# A nanobody interface on a ferric uptake regulator

A loop histidine, flanked by a lysine and a proline, lies at the centre of this site on the Fur-family ferric uptake regulator from Thermoproteaceae. Around it are hydrophobic patches and clusters of acidic and basic side chains.

Target sequence: MSEDLANLLRSRGLKVTPQRIAILKLLSSGGHYTIEHVHDKLRDIEPGISISTVYNTLSTLTRLGVLRSFEANGKTWYEIAKHPHLNVICENTGQIIDIDVDLTWIMDELMRRGIKVKDLNIIVNGDCSKMEGK

Starting nanobody (VHH): QVQLVESGGGLVRPGGSLRLSCAASGSIIISSNLGWYRQAPGKQRELVARIDFVGRASYADSVKGRFTISRDNAKNAVYLQMNSLKPEDTAVYYCNALKRGRYIYKYWGQGTQVTVSS

In silico complex, binder last:
Amino acid sequence: MSEDLANLLRSRGLKVTPQRIAILKLLSSGGHYTIEHVHDKLRDIEPGISISTVYNTLSTLTRLGVLRSFEANGKTWYEIAKHPHLNVICENTGQIIDIDVDLTWIMDELMRRGIKVKDLNIIVNGDCSKMEGK
Amino acid sequence: QVQLVESGGGLVRPGGSLRLSCAASGSIIISSNLGWYRQAPGKQRELVARIDFVGRASYADSVKGRFTISRDNAKNAVYLQMNSLKPEDTAVYYCNALKRGRYIYKYWGQGTQVTVSS
């Protein structure tokens, strides 16, 4: 895990730092994080870490395609830049869930129309009350 | 130019196992999200398994518990271990890599045939 994350950072031209590894370890378990969530978690490792340092770290990782960000519920959320997927904003619970479906056909359609895709961001606002927790 | 080459397909009896491999030219696997897809004759290509660049995997319901996707970044390869094979698994299997850079880049292999028949 940690050596693979270090090699990932190097493959993107990034120096390996404790903060970057910690962010990648945190986000690798899945989920969506605001800057405040990440800041709170990184204080366990570096108690004096500033919110500005966290922001700059997240921004660098996002620019280089390691993380992805999206806007929902008035906040910026960060996640590992996995395959394109749906982010569902459950308005009844406030949760954001991922629906992992194949979106290659959308990518193919866009390419056929001459569009080079930089990012595909699909936000769904929905009522999740009929989803079972199984 | 990136090329993905699948191997390990073949003919196997129901209940048997196969391990598919996908090798990449160049060092693209470490930085890519990876997947295996399959296409049976007369059907649309369907997702089988995905593994992201931090190692989180997901599977189609039809293969959960039977198939395992894995990546070996040092060998620049991705694998699909297929156990308890059924005739319904018969298809051409394709390796896919998706790399985020200036754009989202997709790479497909040419496929390897898997046939499950008595």

Numbering runs sequentially along each chain and follows no antibody scheme. Each mutant is made from, and compared with, the best design so far, called the template. All structures and changes in binding are computed, not measured.

## The CDR loops and the target's central histidine

With I30M in CDR1 and Y103I in CDR3, predicted binding is weaker. Met30 still rests on target Asn7, and Ile103 on target Lys116, Val117 and Lys118, while binder Arg50 loses its salt bridge to target Asp102. Neither substitution can be blamed alone.

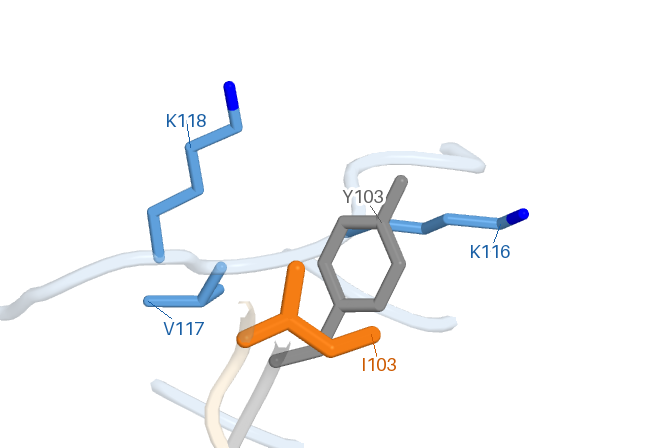
Y103I beside target Lys116, Val117 and Lys118, with the old side chain gray, the new one orange and target residues blue. Dashes in these pictures mark polar contacts in a single prediction; the discussion ignores those that don't recur across predictions.

S31N in CDR1 with F53H in CDR2 scores far below the template. Originally, the Ser31 backbone hydrogen-bonds to target Arg12, and Phe53 lies against target Leu8, Val66, Ile80 and Ala81. The mutant cannot be placed reliably, but a polar imidazole plausibly suits that hydrophobic patch poorly.

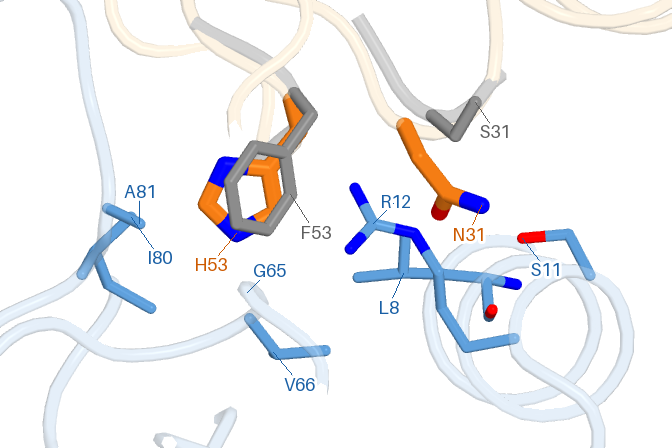
F53H and S31N laid onto the earlier design's pose, near target Leu8, Arg12, Val66 and Ile80.

Y103E lowers predicted affinity. Glutamate stays against target Lys116 and Lys118 without forming a salt bridge, and loses Val117. Complementary charge apparently cannot replace the ring's packing.

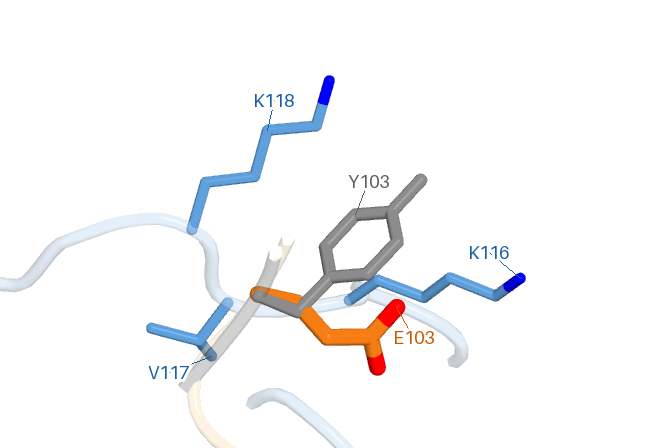
Y103E beside target Lys116, Val117 and Lys118.

The CDR2 substitution I51T leaves computed binding about level and is not kept. Either side chain only grazes target His83, so the position probably contributes little directly.

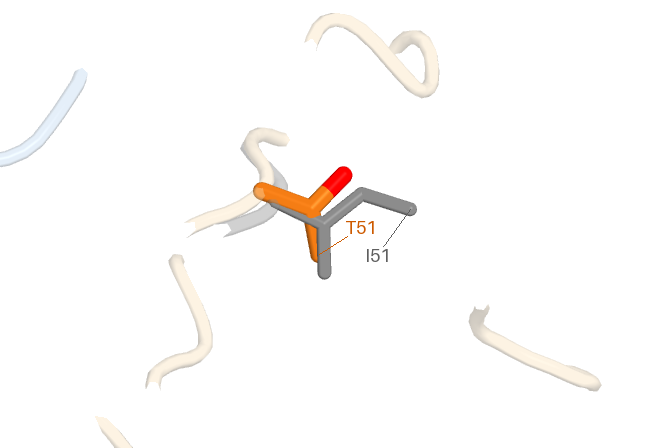
I51T, with no target residue close enough to be drawn.

After Y103F, predicted affinity is essentially unchanged, and the template retains tyrosine. Phenylalanine covers the same target stretch, Lys116 to Lys118, suggesting that the hydroxyl is dispensable.

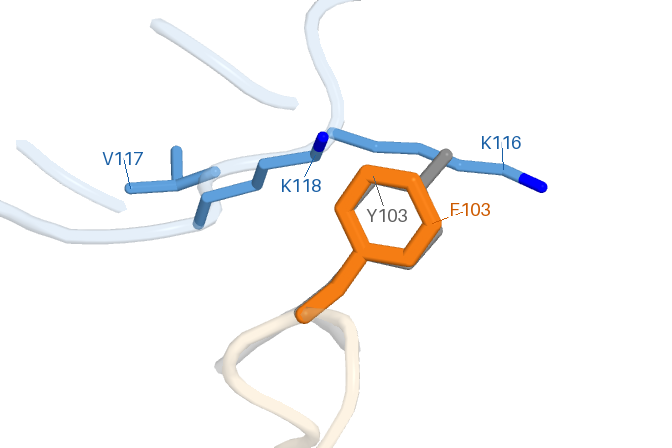
Y103F beside target Lys116, Val117 and Lys118.

D52Y in CDR2 is predicted to impair binding. Tyrosine keeps the contact with target Lys82 and adds Ile80, but binder Arg50 and Lys106 lose their respective links to target Asp102 and the Thr104 backbone. The larger ring may shift the nanobody.

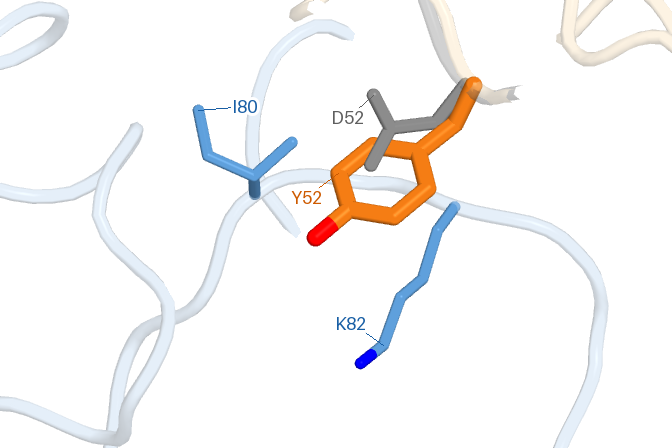
D52Y beside target Ile80 and Lys82.

When N33Q in CDR1 accompanies V54Q in CDR2, computed binding goes down. In the template, Asn33 hydrogen-bonds to the backbone of target Ala81, and Val54 fits against target Ser28 and Ile80. Glutamine may be too long at either position, although the mutant's placement is too uncertain to tell.

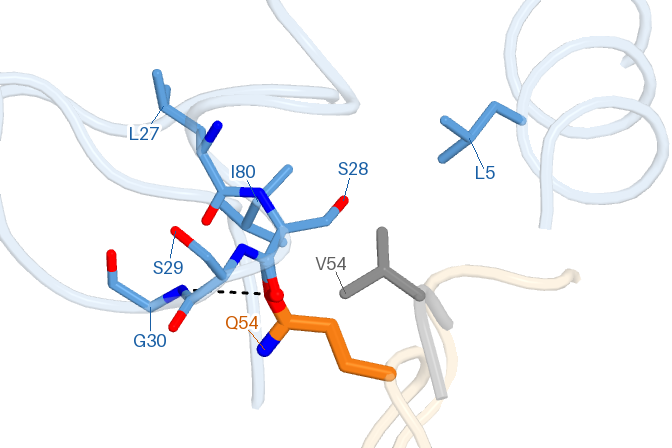
V54Q near target Leu5, Ser28 and Ile80.

R100G in CDR3 weakens predicted binding. The backbone hydrogen bond to target Arg12 survives, but the contact with target Ala81, the hydrogen bond to the Lys82 backbone and the salt bridge to Asp119 disappear. This position seems to need a substantial side chain.

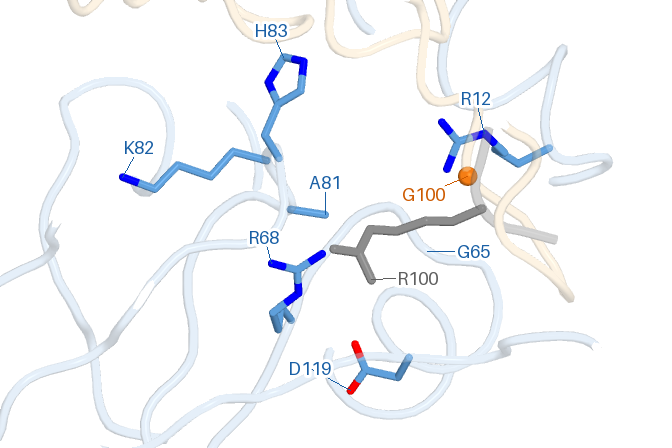
R100G among target Arg12, Ala81, Lys82 and Asp119.

The CDR1 mutant carrying I30L and N33D scores below the template. Leu30 leaves target Asn7 and only brushes Leu8. Asp33, lacking the amide donor, exchanges the hydrogen bond to target Ala81 for bonds to His83. Either change could account for the decline.

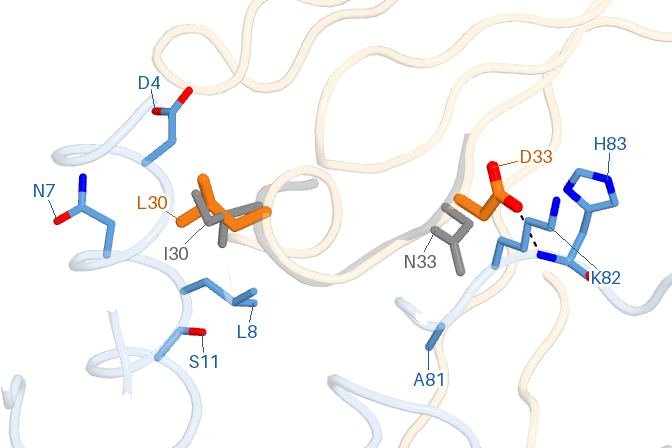
N33D and I30L near target Asn7, Leu8, Ala81 and His83.

## The hydrophobic patches and the acidic stretch

F53I raises predicted affinity, and this mutant becomes the template. Isoleucine keeps the contacts with target Leu8, Val66 and Ile80, though not Ala81 in this model. A branched aliphatic group may fit the patch more comfortably than a flat ring, but no new contact explains the gain.

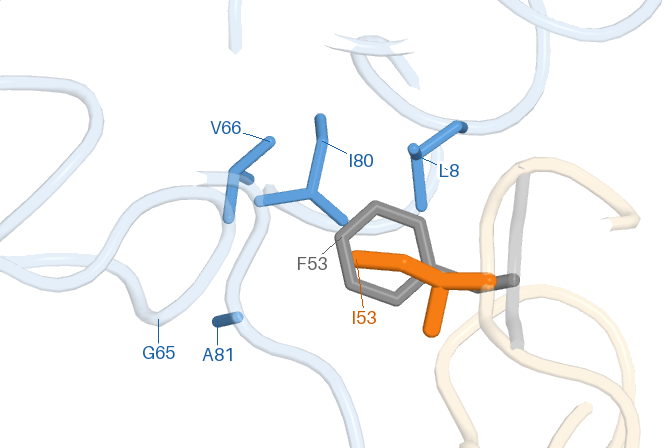
F53I among target Leu8, Val66, Ile80 and Ala81.

Combining R50K in CDR2 with G101P in CDR3 makes predicted binding weaker. Lys50 stays on target His83 while its salt bridge moves from Asp102 to Asp100. Pro101 merely skims the target, and binder Tyr37 loses a hydrogen bond to target Asp102. Proline may restrict a loop that needs glycine's flexibility, though its effect is not isolated.

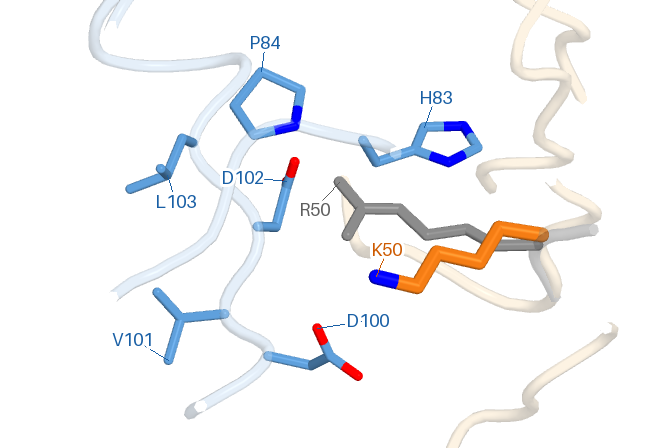
R50K near target His83, Asp100 and Asp102.

Computed binding goes down with R50N and Y103V. Neutral Asn50 still touches target His83 but forms no salt bridge to Asp102, while Val103 keeps the tyrosine's neighbours. Binder Asn33 and Leu34 also lose their hydrogen bonds to target Ala81 and His83, suggesting a disturbed centre.

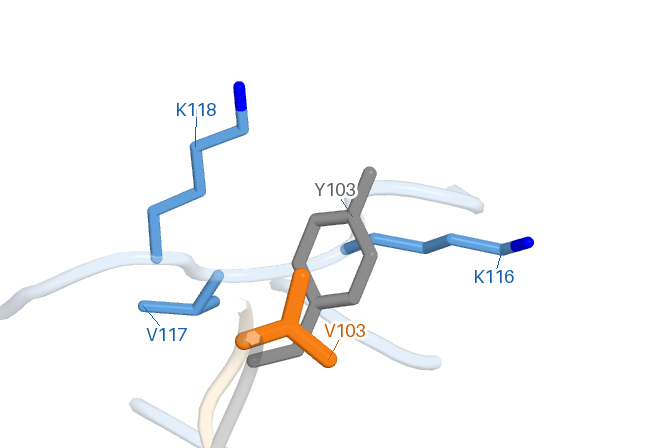
Y103V beside target Lys116, Val117 and Lys118.

Y103F together with I104T is predicted to impair binding severely. In the template, Ile104 packs against target Met107 and pairs its backbone with that of target Val117. The mutant has no dependable bound structure. Because Y103F alone is neutral on the earlier template, suspicion falls on the smaller, polar threonine.

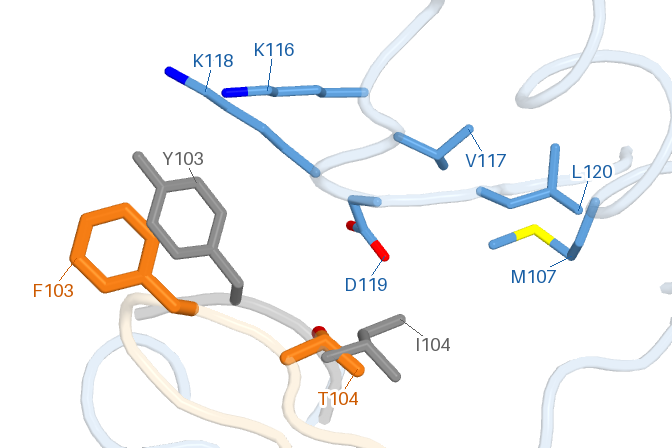
I104T and Y103F near target Met107, Val117 and Lys118.

With R50K and the CDR3 substitution K106L, predicted binding is stronger, and both are carried forward. Lys50 again pairs with target Asp100. Leu106 gives up the salt bridge to target Asp108, keeps Met111 and adds Thr104, while binder Trp108 gains a hydrogen bond to that aspartate. Nonpolar packing may suit this helix, although the credit cannot be divided between the substitutions.

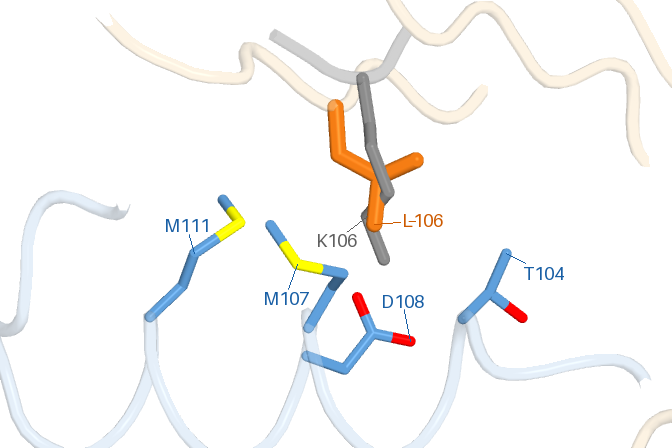
K106L beside target Thr104, Met107, Asp108 and Met111.

## Around target Arg12 and Arg68

R100Y makes computed binding go up and joins the template. Tyrosine preserves the contacts with target Arg12, Ala81 and the Lys82 backbone, but forfeits the salt bridge to Asp119. It also lies against target Arg68, where arginine brings like charges together. Relieving that repulsion while still filling the space, as glycine cannot, probably explains the gain.

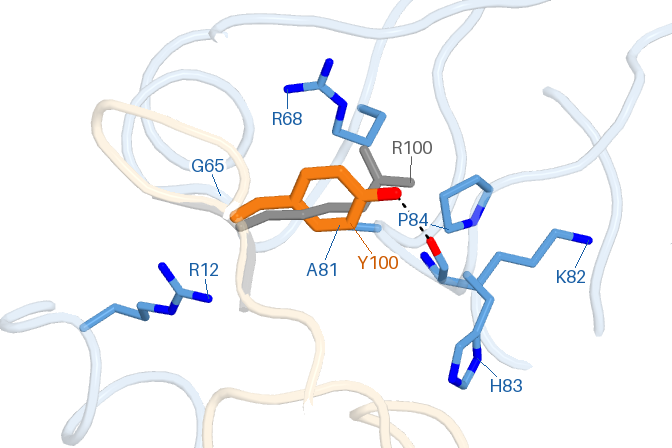
R100Y among target Arg12, Arg68, Ala81 and Lys82.

S31N alone scores about level with the template and is not adopted. Asparagine retains the backbone bond to target Arg12 and adds hydrogen bonds to Ser11 and Arg12, which may only replace bonds to water. Although the template has changed, this points to F53H as the likelier liability in the earlier pair.

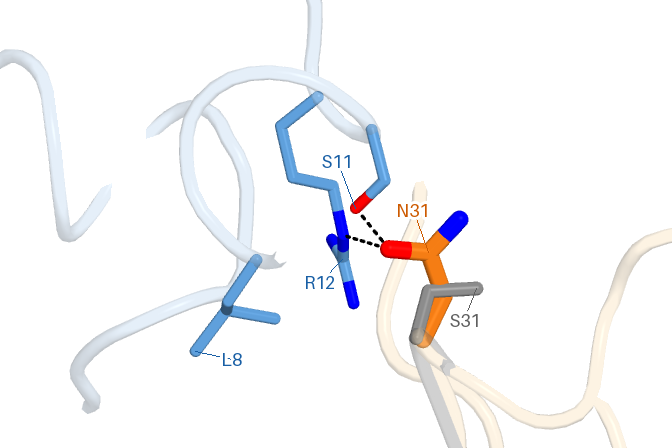
S31N near target Leu8, Ser11 and Arg12.

For S31Q with L34F, predicted affinity hardly moves, and the template stands. Gln31 hydrogen-bonds to target Ser11 but loses the backbone bond to Arg12, perhaps an even exchange. Binder residue 34 holds target His83 through its backbone with either side chain.

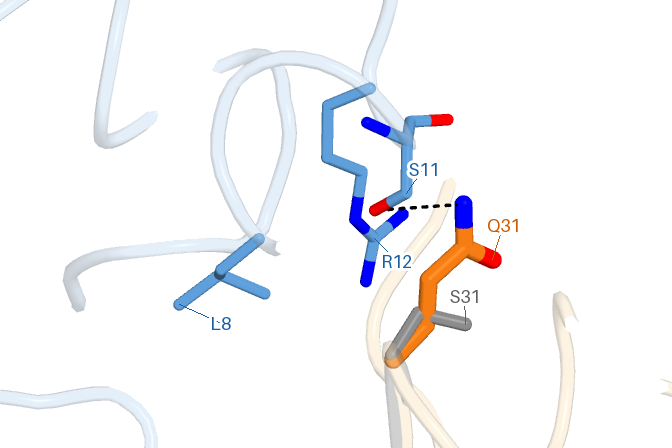
S31Q near target Leu8, Ser11 and Arg12.

Y100F paired with L106R gives much weaker predicted binding. Phe100 loses the hydrogen bonds to target Arg12 and Lys82, along with the contact with Arg68. Arg106 restores the salt bridge to target Asp108 but leaves Thr104. The missing hydroxyl, the lost leucine packing or both may be responsible.

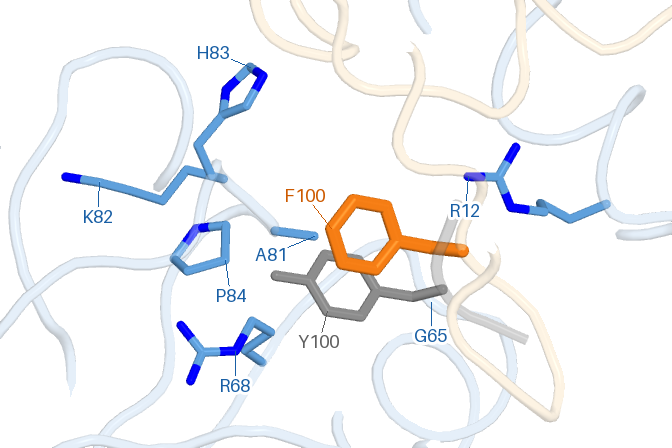
Y100F among target Gly65, Arg68, Ala81 and Lys82.

## The interface as a whole

The best design carries R50K, F53I, R100Y and K106L, and its predicted binding is far stronger than that of the starting nanobody.

Final sequence: QVQLVESGGGLVRPGGSLRLSCAASGSIIISSNLGWYRQAPGKQRELVAKIDIVGRASYADSVKGRFTISRDNAKNAVYLQMNSLKPEDTAVYYCNALKYGRYIYLYWGQGTQVTVSS

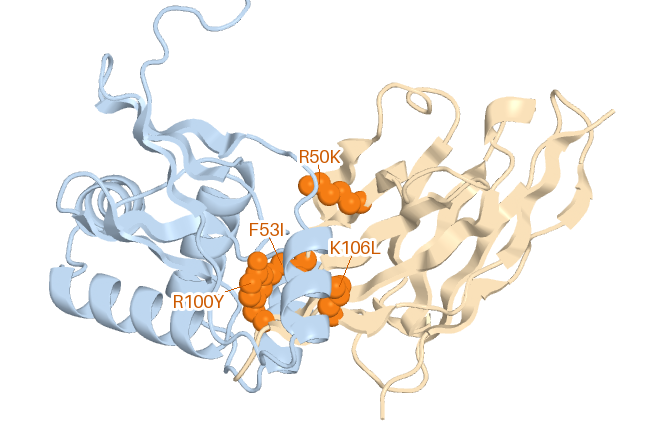
The final complex, with the target pale blue, the binder pale orange and side chains that differ from the start as orange spheres.

The predictions favor hydrophobic packing on either side of a hydrogen-bonded centre. Binder Ile53 suits the target patch of Leu8, Val66 and Ile80, while binder Ile104 and Leu106 cover target Met107 and Met111. Between them, binder Asn33 and the backbone of residue 34 hold the target's histidine loop. Binder position 100 does best with tyrosine, which is large, neutral and able to hydrogen-bond. The favored designs also keep a positive charge at binder position 50, facing target Asp100 or Asp102, and an aromatic ring at binder position 103.

The predictions argue against glycine at binder position 100, tyrosine at 52 and glutamate at 103. Less certainly, since the evidence comes from paired substitutions, they disfavor polar residues at 53 and 104. Extra hydrogen bonds from position 31 bring no computed benefit.